# Substitutions in a nanobody against a SymE family toxin

The starting design is a 123-residue nanobody (VHH) that finds no well-defined position on its target, a SymE family type I addiction module toxin from Serratia microhaemolytica. All structures and binding outcomes here are predictions from modeled complexes, not measurements.

Target: MNTLKYNHDQLGNCIPVLSIEGKDITKAGFTSNAVYVIDKLDTALMLTLLEDEEDIKTVICNCRNNHNQDIALDTVAESGELYLAGEWLIETGLAGQPLDIFVTQGEVIVERAVA

Starting design: QVQLQESGGGLVQAGGSLRLSCAASGRNTFFVAIGWFRQAPGKEREFVTAISADGSPTNYADSVKGRFTISRDNAKNTAYLQMNSLKPEDTAVYYCAGGRFSKSTSAERYHYWGQGTQVTVSS

Here is the predicted structure of the unmutated complex.
Amino acid sequence: MNTLKYNHDQLGNCIPVLSIEGKDITKAGFTSNAVYVIDKLDTALMLTLLEDEEDIKTVICNCRNNHNQDIALDTVAESGELYLAGEWLIETGLAGQPLDIFVTQGEVIVERAVA
Amino acid sequence: QVQLQESGGGLVQAGGSLRLSCAASGRNTFFVAIGWFRQAPGKEREFVTAISADGSPTNYADSVKGRFTISRDNAKNTAYLQMNSLKPEDTAVYYCAGGRFSKSTSAERYHYWGQGTQVTVSS
């Protein structure tokens, strides 16, 4: 059963964490240091690989020039892990719920599991 | 969430022109690329053209080069497809799509789609 977990930040605050890893993630193109965009949807997270350097620059510019917090960038960890952490995860409605993780080429979707 | 809405389709005689619009509204209206696809009856959906966020066209399908021009107005969150010298073979439902890959001609790389607008070119 996939669920959000909690860890401590460098100041000792308890923060929510979602860690996604495995061969399916790597085969979908999420390899070490690959760049992906995080779309915060109403009831889900969508993670999409950015492969083109110009596309990456375009998203970076948009994130820096825009107060819209529904889009963010991150990189796949050296370990191959997609590591998401922070209070913003609570705002997604995913906390305290079983989660479904769907993986396709260049895309990961995380949403609340259906009962 | 985000909605894409096409407009500007209709019936036109061969040799005529139409201008399609694709308006984005809602949250997360930012796309790295906005593309146009079309699907004729009994055929697979095919790529027509796309435009990046900076306004540079990326590709045109060979069948439309020199006749179609894509543009966008980021202030209005709208992309346009100017279609000139229309042929009966251009008859199709035209779809706009939004994605994260400015160079993709593959529909699978576009995650947001409009409902489509009919273009019919009579001979």

Residues are numbered sequentially along each chain, not by an antibody scheme. Each trial modifies the working design, the best one so far, and is compared with it.

## 1. Arg100→Tyr

Modeling suggests that, with Arg100→Tyr in CDR3, the binder gains considerable affinity. The complex becomes well defined, with the tyrosine resting against target Val37 and hydrogen bonding to target Asp39, both strand residues. An aromatic ring probably suits this partly nonpolar surface better than a flexible, charged chain. Tyr100 is kept.

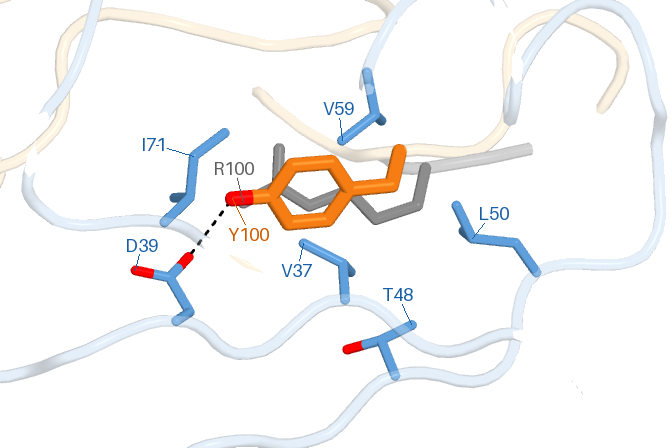
Arg100→Tyr near target Val37, Asp39 and Ile71, with the old side chain gray, the new one orange and target residues blue. In every panel, a dashed line is a polar contact in that particular model; the text counts only contacts that most of the models share.

## 2. Tyr100→Phe

Tyr100→Phe appears detrimental to predicted binding. The ring still meets target Val37 and adds Ile71, but without a hydroxyl it cannot hydrogen bond to Asp39. Binder Tyr112 also leaves target Met46. These losses may matter at this stage of the interface, and tyrosine stays.

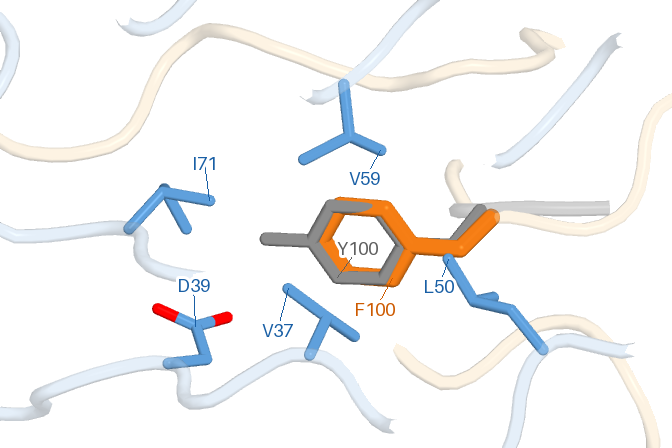
Tyr100→Phe beside target Val37, Asp39 and Ile71.

## 3. Asp54→Ser

Introduced into CDR2, Asp54→Ser is a predicted improvement. The aspartate had no stable contact, whereas serine lies against target Glu54 and hydrogen bonds to target Asp55 through both side chain and backbone. Removing a negative charge plausibly lets the loop approach this acidic helix.

The binder repositions, and its Ser52 and Ala53 backbone also bond to Asp55. Binder Val32 moves from target Thr58 to Leu50, while binder Arg27 and Asn28 lose contacts with target Asp70 and Asn68, respectively. Ser54 is carried forward.

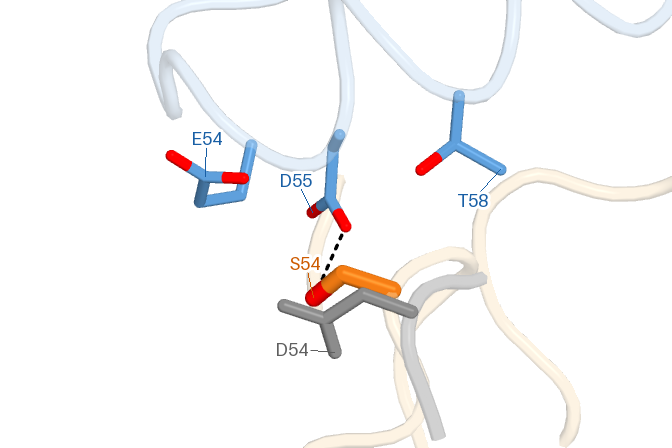
Asp54→Ser near target Glu54, Asp55 and Thr58, with the old binder overlaid on the new pose.

## 4. Ser52→Thr

The binder bearing Ser52→Thr is expected to bind less well than the working design. This CDR2 serine hydrogen bonded to target Asp55, which threonine only grazes, and the bond from the binder's Ala53 backbone disappears too. The added methyl group may disturb a close fit. Serine stays.

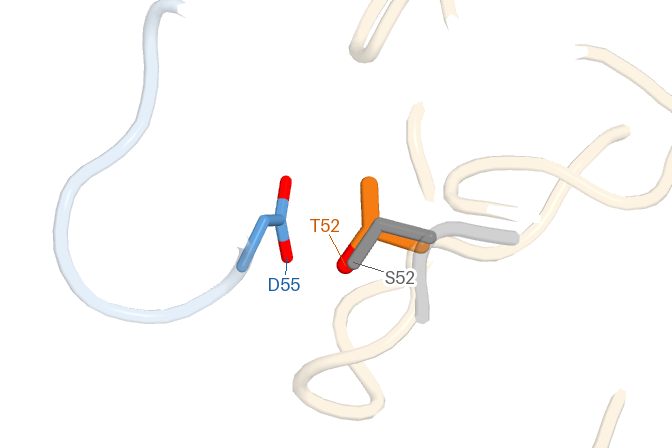
Ser52→Thr beside target Asp55.

## 5. Ser106→Thr

With Ser106→Thr in CDR3, the modeled affinity is about the same. Neither residue makes lasting contact with the target. Binder Arg27 picks up contact with target Asp70 without evident benefit, and the working design is unchanged.

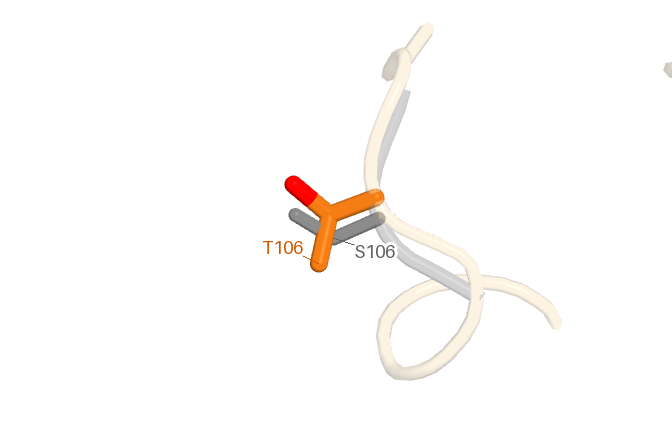
Ser106→Thr, with no target residue close enough to draw.

## 6. Phe101→Arg

Phe101→Arg in CDR3 is computed to be detrimental to binding. Phenylalanine lay across target Thr48, Gly106 and Glu107, but arginine keeps only Thr48 and forms no salt bridge with the glutamate. Contact with target Asp55 also passes from binder Val32 to Ala53. A flat ring seems to cover this patch better, and Phe101 remains.

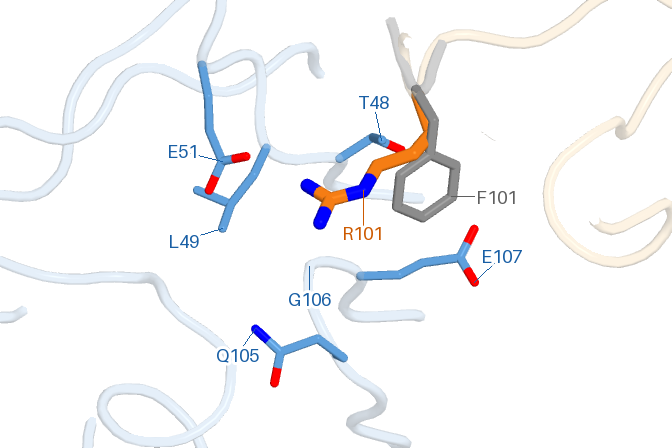
Phe101→Arg near target Thr48, Gly106 and Glu107.

## 7. Arg109→Asn

In this binder, Arg109→Asn is predicted to be a neutral change. The CDR3 arginine hydrogen bonded to the backbone of target Gln105, while the shorter asparagine has no persistent partner. That bond may contribute little, or a contact gained between binder Arg27 and target Asp70 may offset its loss. The substitution is not adopted.

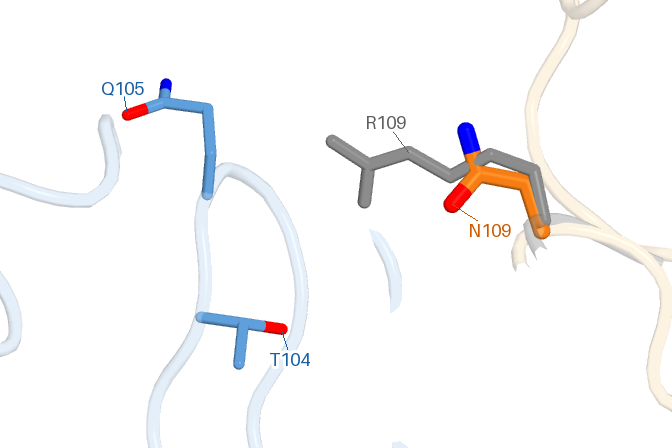
Arg109→Asn near target Thr104 and Gln105.

## 8. Thr29→Val/Ser106→Thr

The binder bearing Thr29→Val/Ser106→Thr is predicted to bind better than the working design. In CDR1, position 29 trades a hydrogen bond to target Gln69 for nonpolar contact with Ile71. Binder Arg27 gains a salt bridge to target Asp39 and contact with Asp70, and binder Asn28 settles against target Gln69.

Thr106 remains clear of the target and was neutral alone, so the gain probably comes from valine, which resembles threonine in shape but better suits an isoleucine neighbor. Both substitutions are carried forward.

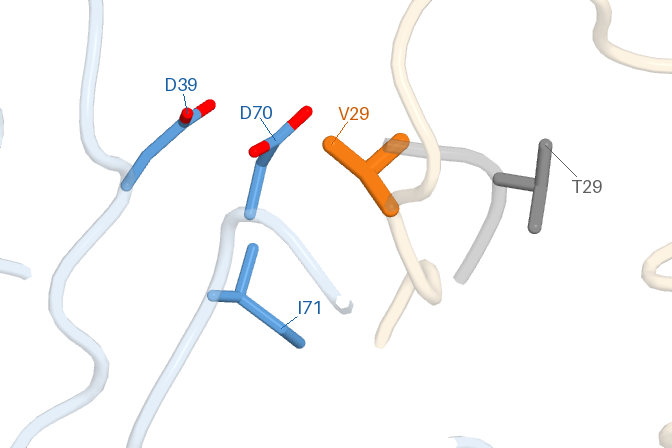
Thr29→Val near target Asp39, Asp70 and Ile71, with the old binder overlaid on the new pose.

## 9. Phe30→Tyr

Modeling indicates that Phe30→Tyr in CDR1 costs affinity. Phenylalanine sat on target helix residues Thr58, Val59 and Asn62. Tyrosine gives up Thr58, reaches Gln69 and Ile71, and forms a backbone hydrogen bond with Asp70. However, binder Asn28 loses a bond to Asp70 and binder Val29 leaves Ile71. The hydroxyl may shift the ring at its neighbors' expense, and Phe30 stays.

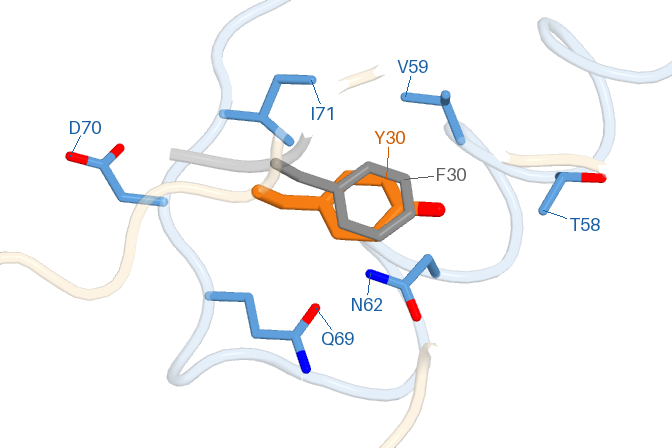
Phe30→Tyr among target Thr58, Val59, Asn62, Gln69, Asp70 and Ile71.

## 10. Phe30→Gln

Phe30→Gln appears highly detrimental to predicted binding. The ring that covered the target helix is gone, and the binder no longer has a reliable placement. A flexible, polar amide is probably a poor substitute against target Val59. The substitution is discarded.

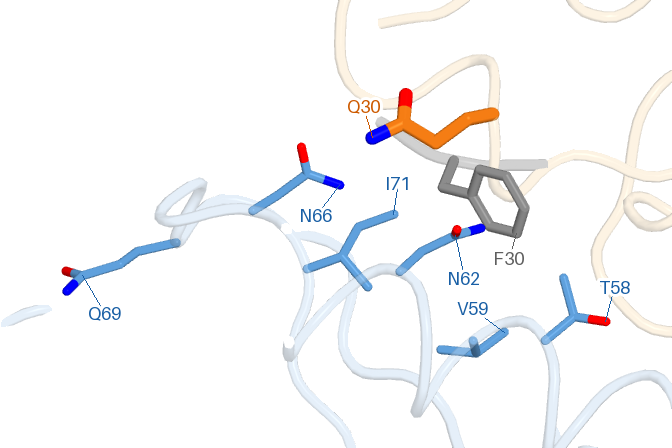
Phe30→Gln near target Thr58, Val59 and Asn62.

## 11. Phe30→Arg

Introduced into the working design, Phe30→Arg is a large predicted setback. Arginine leaves the helix patch and only brushes target Ala72, suggesting that a charged chain is unwelcome at the ring's site. As the binder shifts, its Asn28 moves from target Gln69 and Asp70 to Val37, Ile38 and Asp39, and its Arg27 loses the Asp39 salt bridge. Phenylalanine is retained.

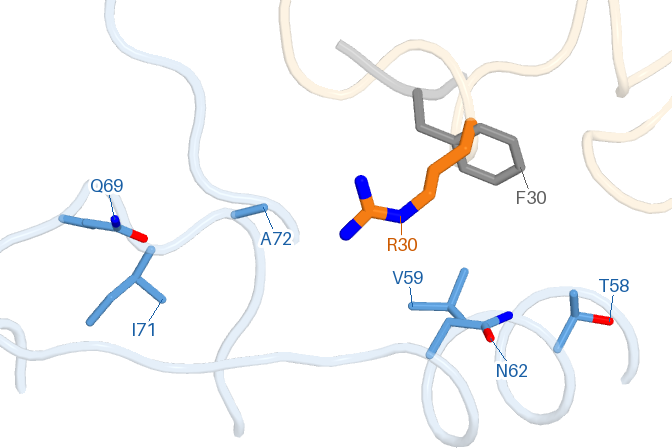
Phe30→Arg near target Thr58, Val59, Asn62 and Ala72.

## 12. Val29→Pro

The binder bearing Val29→Pro is expected to hold the target less tightly. Valine rested on target Ile71, whereas proline scarcely reaches Gln69. Binder Asn28 moves onto Ile71, losing Gln69 and its backbone pairing with Asp70, and the binder's Arg27 salt bridge breaks. Proline's constrained backbone may distort CDR1, so Val29 stays.

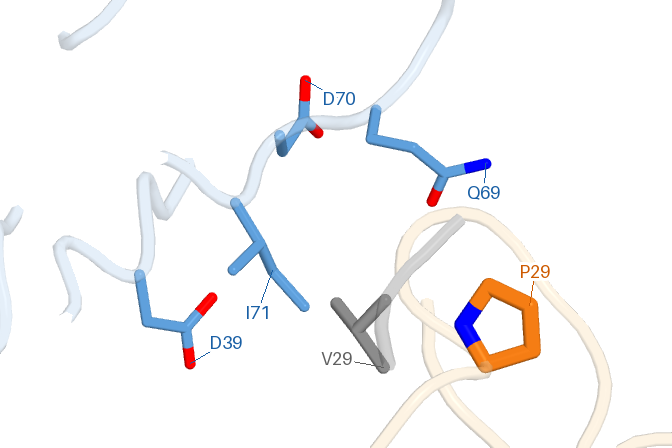
Val29→Pro near target Gln69, Asp70 and Ile71.

## 13. Asn28→Ile/Ser54→Lys

With Asn28→Ile/Ser54→Lys, the binder loses affinity in the model. Ile28 lies against target Asp39, Asp70 and Ile71 but lacks the backbone hydrogen bonds that Asn28 made to Asp70. Lys54 replaces serine's bonds to target Asp55 with a salt bridge to Glu54.

The binder shifts, gaining a bond from its Ser102 backbone to Asp55 but losing the Arg27 salt bridge and the Val29 contact with Ile71. Neither substitution is tested alone, so the loss cannot be assigned to either. Both are dropped.

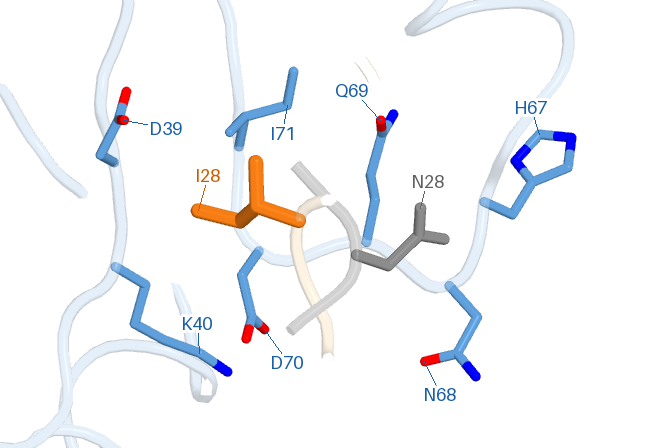
Asn28→Ile near target Asp39, Gln69, Asp70 and Ile71.

## 14. Arg27→Lys

Arg27→Lys in CDR1 is computed to be unfavorable for binding. Arginine formed a salt bridge with target Asp39 while lying against Asp70, but lysine pairs with Asp70 instead. Binder Asn28 loses a backbone bond to Asp70, and binder Val29 leaves target Ile71. Arginine's longer reach and broader charged group probably matter beyond charge alone, and it stays.

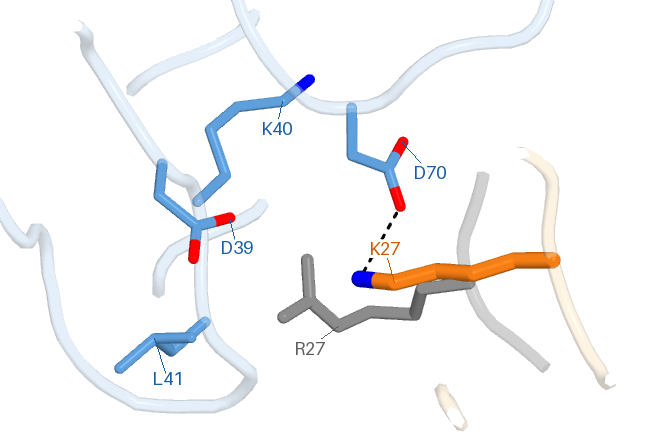
Arg27→Lys beside target Asp39 and Asp70.

## 15. Tyr100→Phe

Introduced into the current working design, Tyr100→Phe is neutral for predicted binding. Either ring contacts target Val37, Asp39, Met46, Thr48 and Ile71, and phenylalanine again lacks the hydrogen bond to Asp39. The binder's Phe30 backbone gains a bond to target Gln69, while its Val29 loses Ile71.

The contrast with trial 2 suggests that the hydroxyl matters less now, perhaps because binder Arg27 also engages Asp39. With no gain from the change, Tyr100 stays.

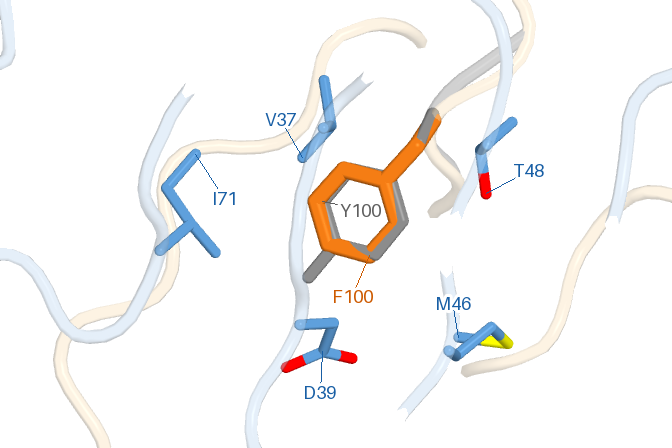
Tyr100→Phe among target Val37, Asp39, Met46, Thr48 and Ile71.

## 16. Phe30→His

The binder bearing Phe30→His is predicted to bind far more weakly than the working design. Histidine loses target Thr58 and Val59, making only glancing contact with Asn62 and Asn66. The binder shifts, breaking its Arg27 salt bridge and separating its Asn28 from target Gln69 and the Asp70 backbone. A smaller, polar ring seems insufficient here, and Phe30 remains.

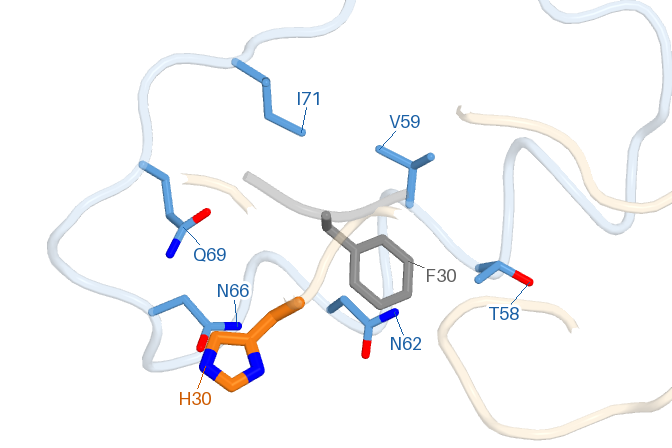
Phe30→His near target Thr58, Val59, Asn62 and Asn66.

## The final design

The best design is the one from trial 8, carrying Thr29→Val/Asp54→Ser/Arg100→Tyr/Ser106→Thr. It has a well-defined modeled interface and is predicted to bind far better than the start.

Final design: QVQLQESGGGLVQAGGSLRLSCAASGRNVFFVAIGWFRQAPGKEREFVTAISASGSPTNYADSVKGRFTISRDNAKNTAYLQMNSLKPEDTAVYYCAGGYFSKSTTAERYHYWGQGTQVTVSS

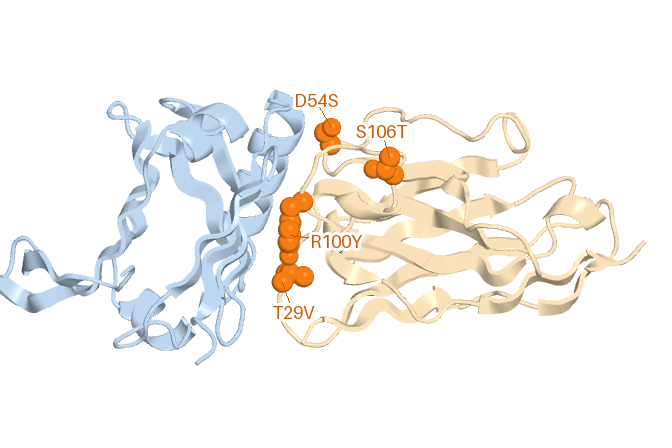
The final complex, with the target pale blue, the binder pale orange and side chains that differ from the start as orange spheres.

## What the target wants from a binder

The predictions favor aromatic rings on nonpolar patches, flanked by partners for the target's aspartates. Binder position 30 prefers phenylalanine against target Thr58, Val59 and Asn62. Position 100 favors a ring over target Val37, Met46, Thr48 and Ile71, with the hydroxyl dispensable in the final interface. Position 101 prefers phenylalanine to arginine against target Thr48 and Gly106.

In CDR1, the models favor Arg27 for target Asp39 and nonpolar Val29 for target Ile71, with the binder's Asn28 backbone bonded to target Asp70. In CDR2, small serines at 52 and 54 suit target Asp55. The changes tried at binder positions 106 and 109 make little predicted difference.

The predictions argue against polar or charged replacements for Phe30, lysine at 27, proline at 29, threonine at 52 and aspartate at 54. Positive charge alone is an unreliable guide on this acidic surface, since both lysine-bearing designs form new salt bridges yet lose predicted affinity.